Substitutions in a nanobody against a probable 2-phosphosulfolactate phosphatase

The starting design was a 119-residue nanobody that could not be placed with any confidence on its target, a probable 2-phosphosulfolactate phosphatase. Every structure and binding outcome described here was computed rather than measured.

Target: MAPRIHMLTFLEGARAAVGAAVVIDVFRAFSLVPWALMRGARCVVPVRTEAEALDFRRRFPDVLLAGEREGKPLAGFDFGNSPTAIRGADLSGRVLIHRTSAGTQGLLAAIEAGAEPVLAGSFLTAGATVRYMNSLGVRDICLIAMGWNARDEALEDTLCADYLRARLSGEKPDFRAMRSRILDDPTGRRFFDPALPWFPEEDFDACIDLDLLDAAIIAVRDENYGIRLEAAQ

Starting nanobody: QVQLVESGGGLVQAGGSLRLSCAASGITISTFTSGWYRQAPGKERELVAGISSKGGTKYYADSVKGRFTISRDNAKNTVYLQMNSLKPEDTAVYYCAAKSGTGGISYYWGQGTQVTVSS

Residues are numbered sequentially along each chain, without an antibody numbering scheme.

The first variant changed threonine 33 to arginine in CDR1, with glycine 101 to asparagine and glycine 103 to leucine in CDR3. The predicted consequence for complex formation was a loss. Neither design had a reliable pose, so no contacts could explain the difference, and the starting design remained the current lead.

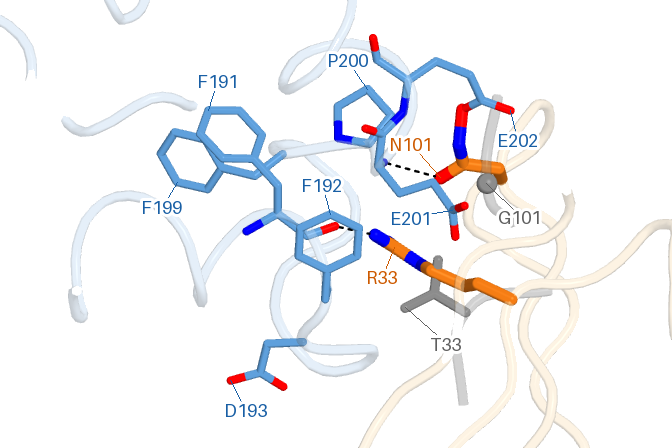
Threonine 33 to arginine and glycine 101 to asparagine, with old side chains gray, new ones orange and target residues, including Phe192 and Glu201, blue. The close-ups each come from a single predicted structure, whose polar contacts are dashed; some don't hold up in repeat predictions, and the text doesn't count them.

The next variant combined glycine 101 to alanine, glycine 103 to alanine and tyrosine 107 to glutamine, all in CDR3. The prediction flagged a large possible gain in affinity. A defined pose emerged, in which Ala101 lay against the target's Glu201 and made backbone-to-backbone hydrogen bonds with Glu201 and Glu202. Ala103 rested on the target's helical Thr84 and Ala85. Gln107 hydrogen-bonded to the target backbone at Pro194 and Ala195 and lay against Ala195 and Pro197. This variant alone could not apportion the credit, and all three substitutions were carried forward.

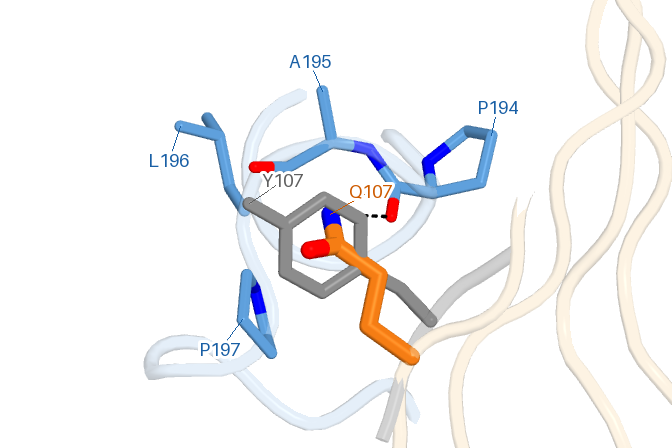
Tyrosine 107 to glutamine beside target residues Pro194, Ala195, Leu196 and Pro197.

What alanine 98 to glutamate did to predicted binding was leave it about as it was. Either side chain at this CDR3 position only grazed the target's Pro194. Framework Tyr37 gained a hydrogen bond to the target's Ala195 backbone, without evident benefit, and alanine stayed.

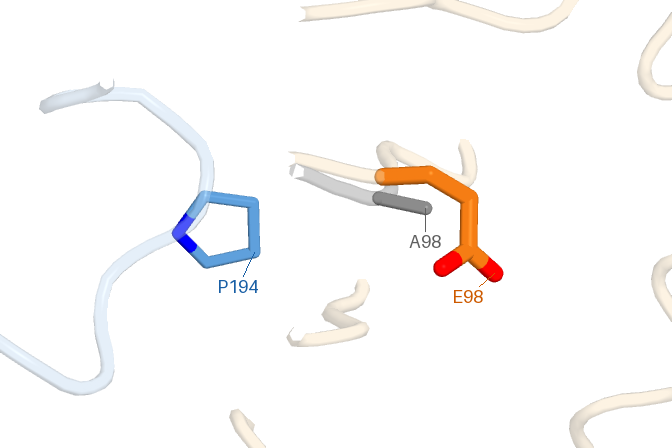
Alanine 98 to glutamate near the target's Pro194.

The expected effect of serine 52 to threonine, in CDR2, was much weaker binding. Serine sat against the target's Phe192, and threonine kept that contact while also reaching Glu201. The extra methyl may have crowded a snug site, though the contacts did not establish that. Serine was retained.

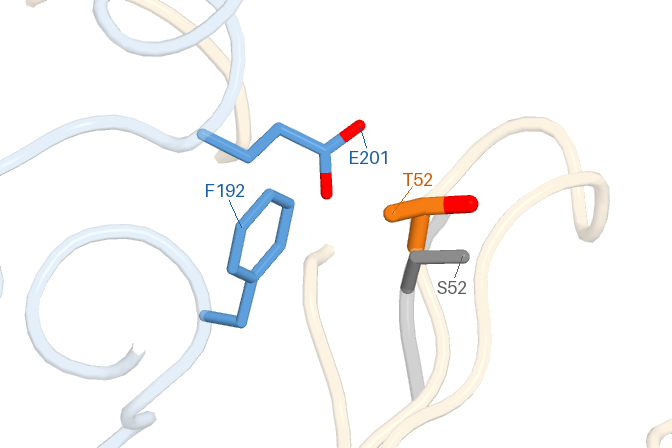
Serine 52 to threonine with the target's Phe192 and Glu201.

When introduced into the current lead, the reversion of alanine 101 to glycine greatly impaired modelled binding. Glycine kept the backbone hydrogen bond with the target's Glu202 but lost both the bond and the packing with Glu201. This isolated a contribution from Ala101, which stayed. Its methyl probably supplied contact surface and also steadied the loop for backbone pairing.

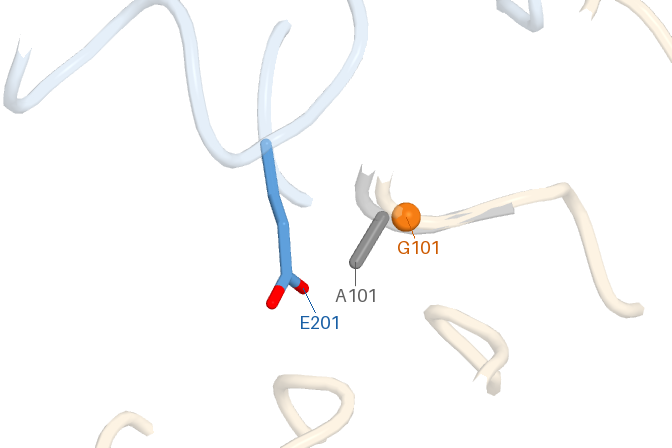
Alanine 101 to glycine next to the target's Glu201.

For threonine 33 to serine, the computed consequence was a large loss in binding. Both residues touched the target's Phe192 and hydrogen-bonded to Glu201, and the binder's Lys99 even gained contact with Phe192. The contacts therefore did not explain the loss, although threonine's branched side chain may have held its hydroxyl more firmly in place. Threonine was kept.

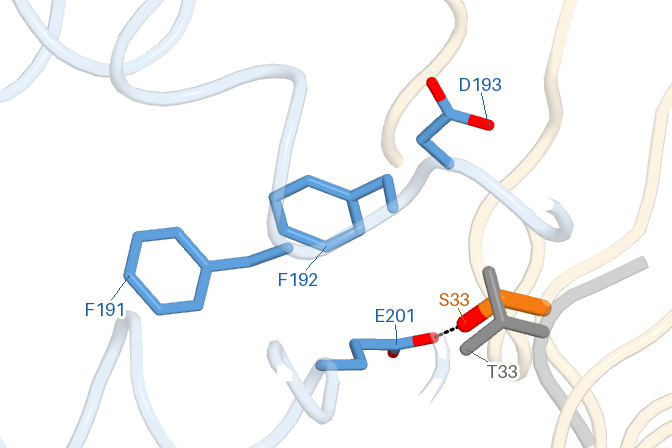
Threonine 33 to serine among target residues Phe191, Phe192, Asp193 and Glu201.

Isoleucine 105 to tyrosine, in CDR3, registered as a predicted gain in affinity. Isoleucine had only brushed the target's Pro197 and Trp198, whereas tyrosine settled against Pro73, Trp198 and Pro200. Aromatic rings pack well on proline and tryptophan, which plausibly outweighed the contacts lost between the binder's Tyr37 and Ala103 and the target's Pro194 and Thr84, respectively. This variant became the current lead.

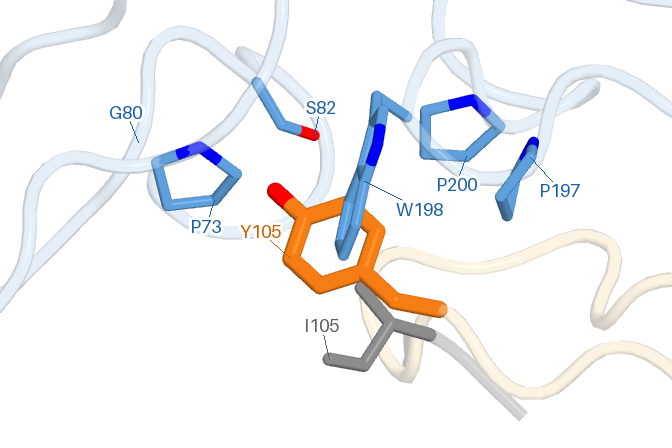
Isoleucine 105 to tyrosine with target residues including Pro73, Pro197, Trp198 and Pro200.

What glycine 35 to arginine, tyrosine 59 to leucine and tyrosine 105 to arginine did together was sharply weaken predicted binding. No dependable pose remained. In the current lead, Gly35 in CDR1 skimmed the target's Pro194, while Tyr59 in CDR2 lay on its Leu183, Arg189 and Phe192 and hydrogen-bonded to the Leu183 backbone. Removing two interface tyrosines or adding bulk at position 35 could have been responsible. None of the substitutions was kept.

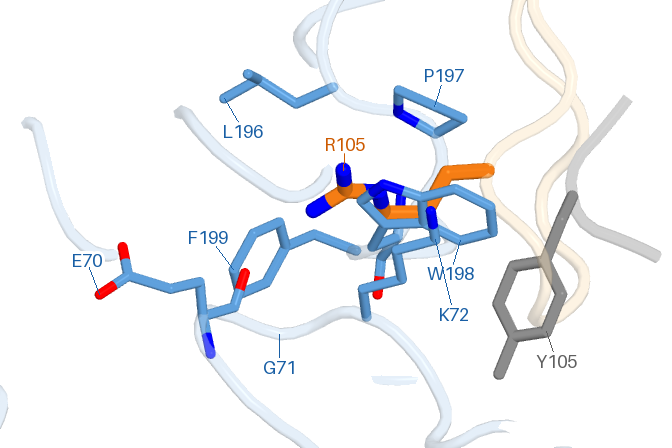
Tyrosine 105 to arginine, with the variant laid onto the earlier design's pose, near target residues including Lys72, Pro197 and Trp198.

The modelled effect of lysine 99 to glutamine, in CDR3, was that binding became far weaker. Lysine had hydrogen-bonded to the target backbone at Arg190, Phe191, Asp193, Leu196 and Phe199. Glutamine touched Pro194 and Pro197 but preserved only the bond to Leu196. The target seemed to wrap backbone carbonyls around the lysine's positive tip, an arrangement that a shorter, neutral amide would satisfy poorly. Elsewhere, the binder's Tyr37 and Tyr105 gained packing, while its Lys65 approached the like-charged Arg189 of the target. Lys99 stayed.

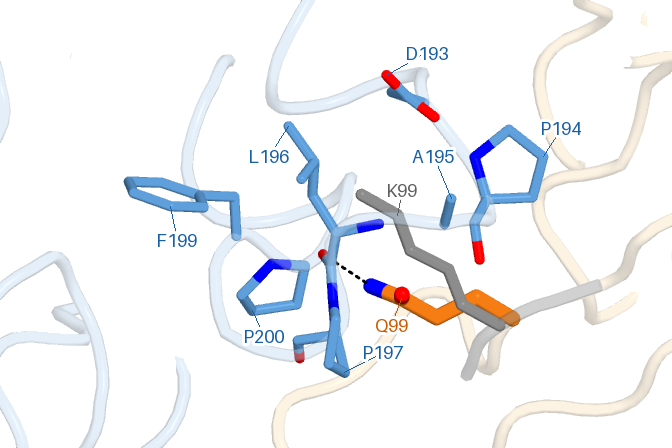
Lysine 99 to glutamine beside target residues including Asp193, Pro194, Leu196 and Phe199.

Placed in the current lead, threonine 33 to tyrosine severely impaired predicted binding. The nanobody no longer had a convincing placement, probably because the ring could not fit where threonine had met the target's Phe192 and Glu201. The substitution was dropped.

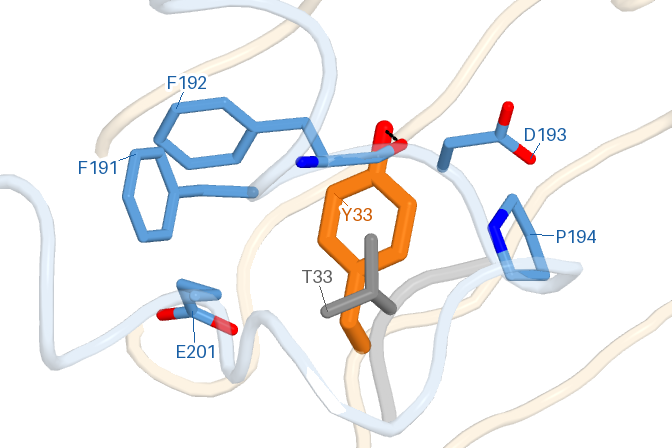
Threonine 33 to tyrosine near target residues including Phe192, Asp193 and Glu201.

Glycine 35 to aspartate, serine 53 to leucine and alanine 98 to glycine together brought a large computed loss in complex formation. The pose became uncertain. Ser53 in CDR2 had hydrogen-bonded to the target's Glu201 through both backbone and side chain, and leucine has no hydroxyl to offer. The other two positions had scarcely reached the target's Pro194 but might have affected the nanobody's own structure, so the cause was unresolved. The current lead stood.

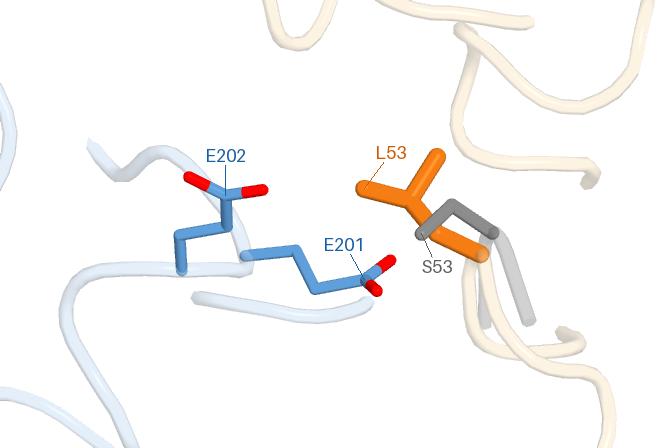
Serine 53 to leucine, with the variant superimposed on the earlier design's pose, beside the target's Glu201 and Glu202.

A variant with threonine 33 to isoleucine, serine 52 to asparagine and glutamine 107 to tyrosine was flagged for a large predicted loss of affinity. It too lacked a trustworthy pose. It replaced the small hydroxyl residues beside the target's Phe192 and the amide that had bonded to its Pro194 and Ala195 backbone. Their separate effects could not be told apart, and all were discarded.

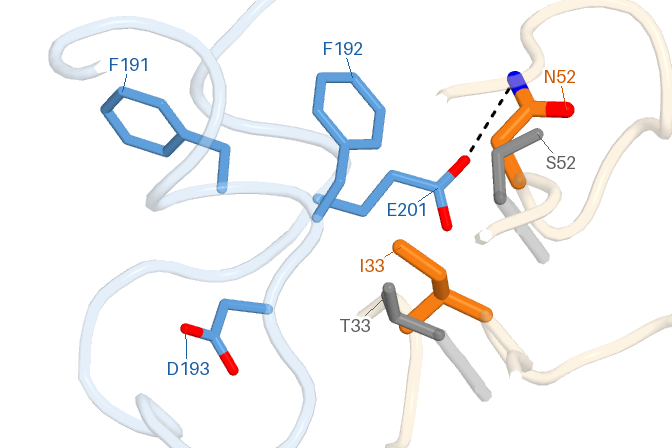
Threonine 33 to isoleucine and serine 52 to asparagine with target residues Phe191, Phe192, Asp193 and Glu201.

What serine 53 to arginine did to modelled binding was weaken it. Arginine kept the backbone hydrogen bond to the target's Glu201 and formed a salt bridge with Glu202, but gave up the side-chain bond to Glu201. The binder's Tyr37 and Thr102 gained packing, while its Lys65 again neared the target's Arg189. A short hydroxyl bond was perhaps worth more here than a flexible ion pair, and serine stayed.

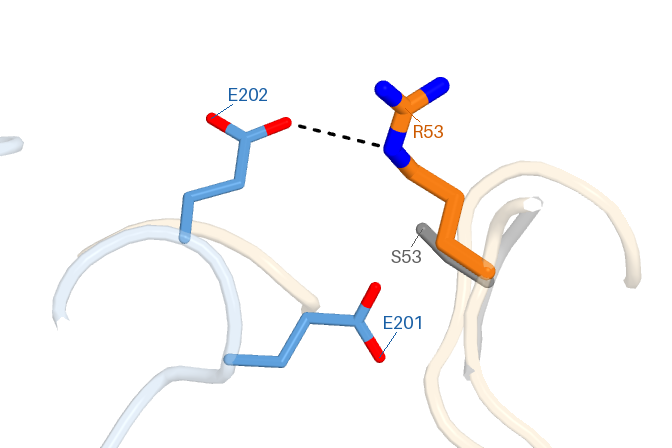
Serine 53 to arginine alongside the target's Glu201 and Glu202.

With threonine 57 to serine, tyrosine 59 to leucine and alanine 103 to threonine, binding was expected to be neither clearly stronger nor weaker. Both CDR2 positions lost the target's Leu183 but kept Phe192, and Leu59 still touched Arg189. In CDR3, Thr103 reached the target's Thr84 as well as Ala85, and Thr102 met Glu202. The binder's Lys65 also drew close to the target's Arg189. Gains and losses may have cancelled, or each may have been small. The variant was not adopted.

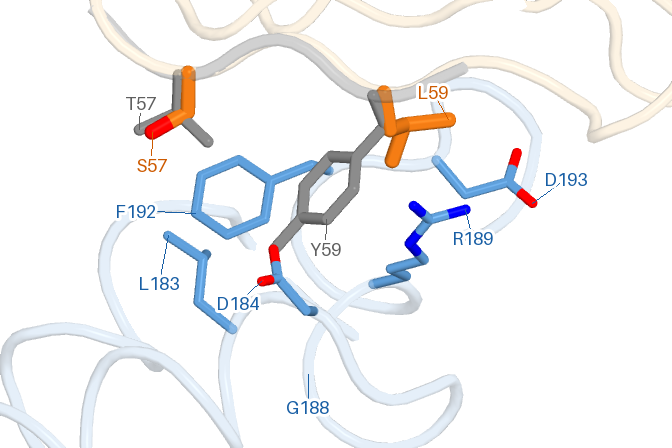
Tyrosine 59 to leucine and threonine 57 to serine near target residues including Leu183, Arg189 and Phe192.

The best design overall carried glycine 101 to alanine, glycine 103 to alanine, isoleucine 105 to tyrosine and tyrosine 107 to glutamine. It had a confidently modelled interface and was predicted to bind far better than the start.

Final nanobody: QVQLVESGGGLVQAGGSLRLSCAASGITISTFTSGWYRQAPGKERELVAGISSKGGTKYYADSVKGRFTISRDNAKNTVYLQMNSLKPEDTAVYYCAAKSATAGYSQYWGQGTQVTVSS

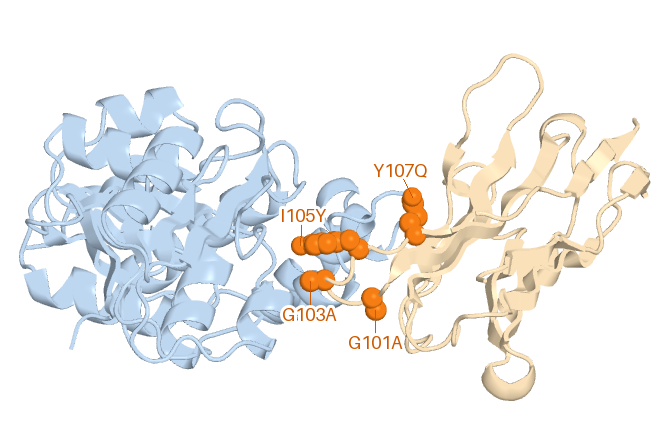
The whole final complex, with the target pale blue, the binder pale orange and side chains that differ from the start as orange spheres.

The predictions favored a binder that gripped the target from Arg190 to Glu202, largely through the target's backbone. In CDR3 that meant lysine at 99 among the carbonyls, alanine rather than glycine at 101, and tyrosine at 105 against the target's proline and tryptophan rings. Ala103 and Gln107 belonged to this interface, though neither was tested alone. Around the target's Phe192 and Glu201, the predictions preferred closely fitted hydroxyl residues, specifically threonine at 33 and serine at 52 and 53. They tolerated glutamate at 98 and the combined changes at 57, 59 and 103. They disfavored a neutral amide at 99, added bulk at 33, 52 or 53, and even the removal of a methyl from Thr33.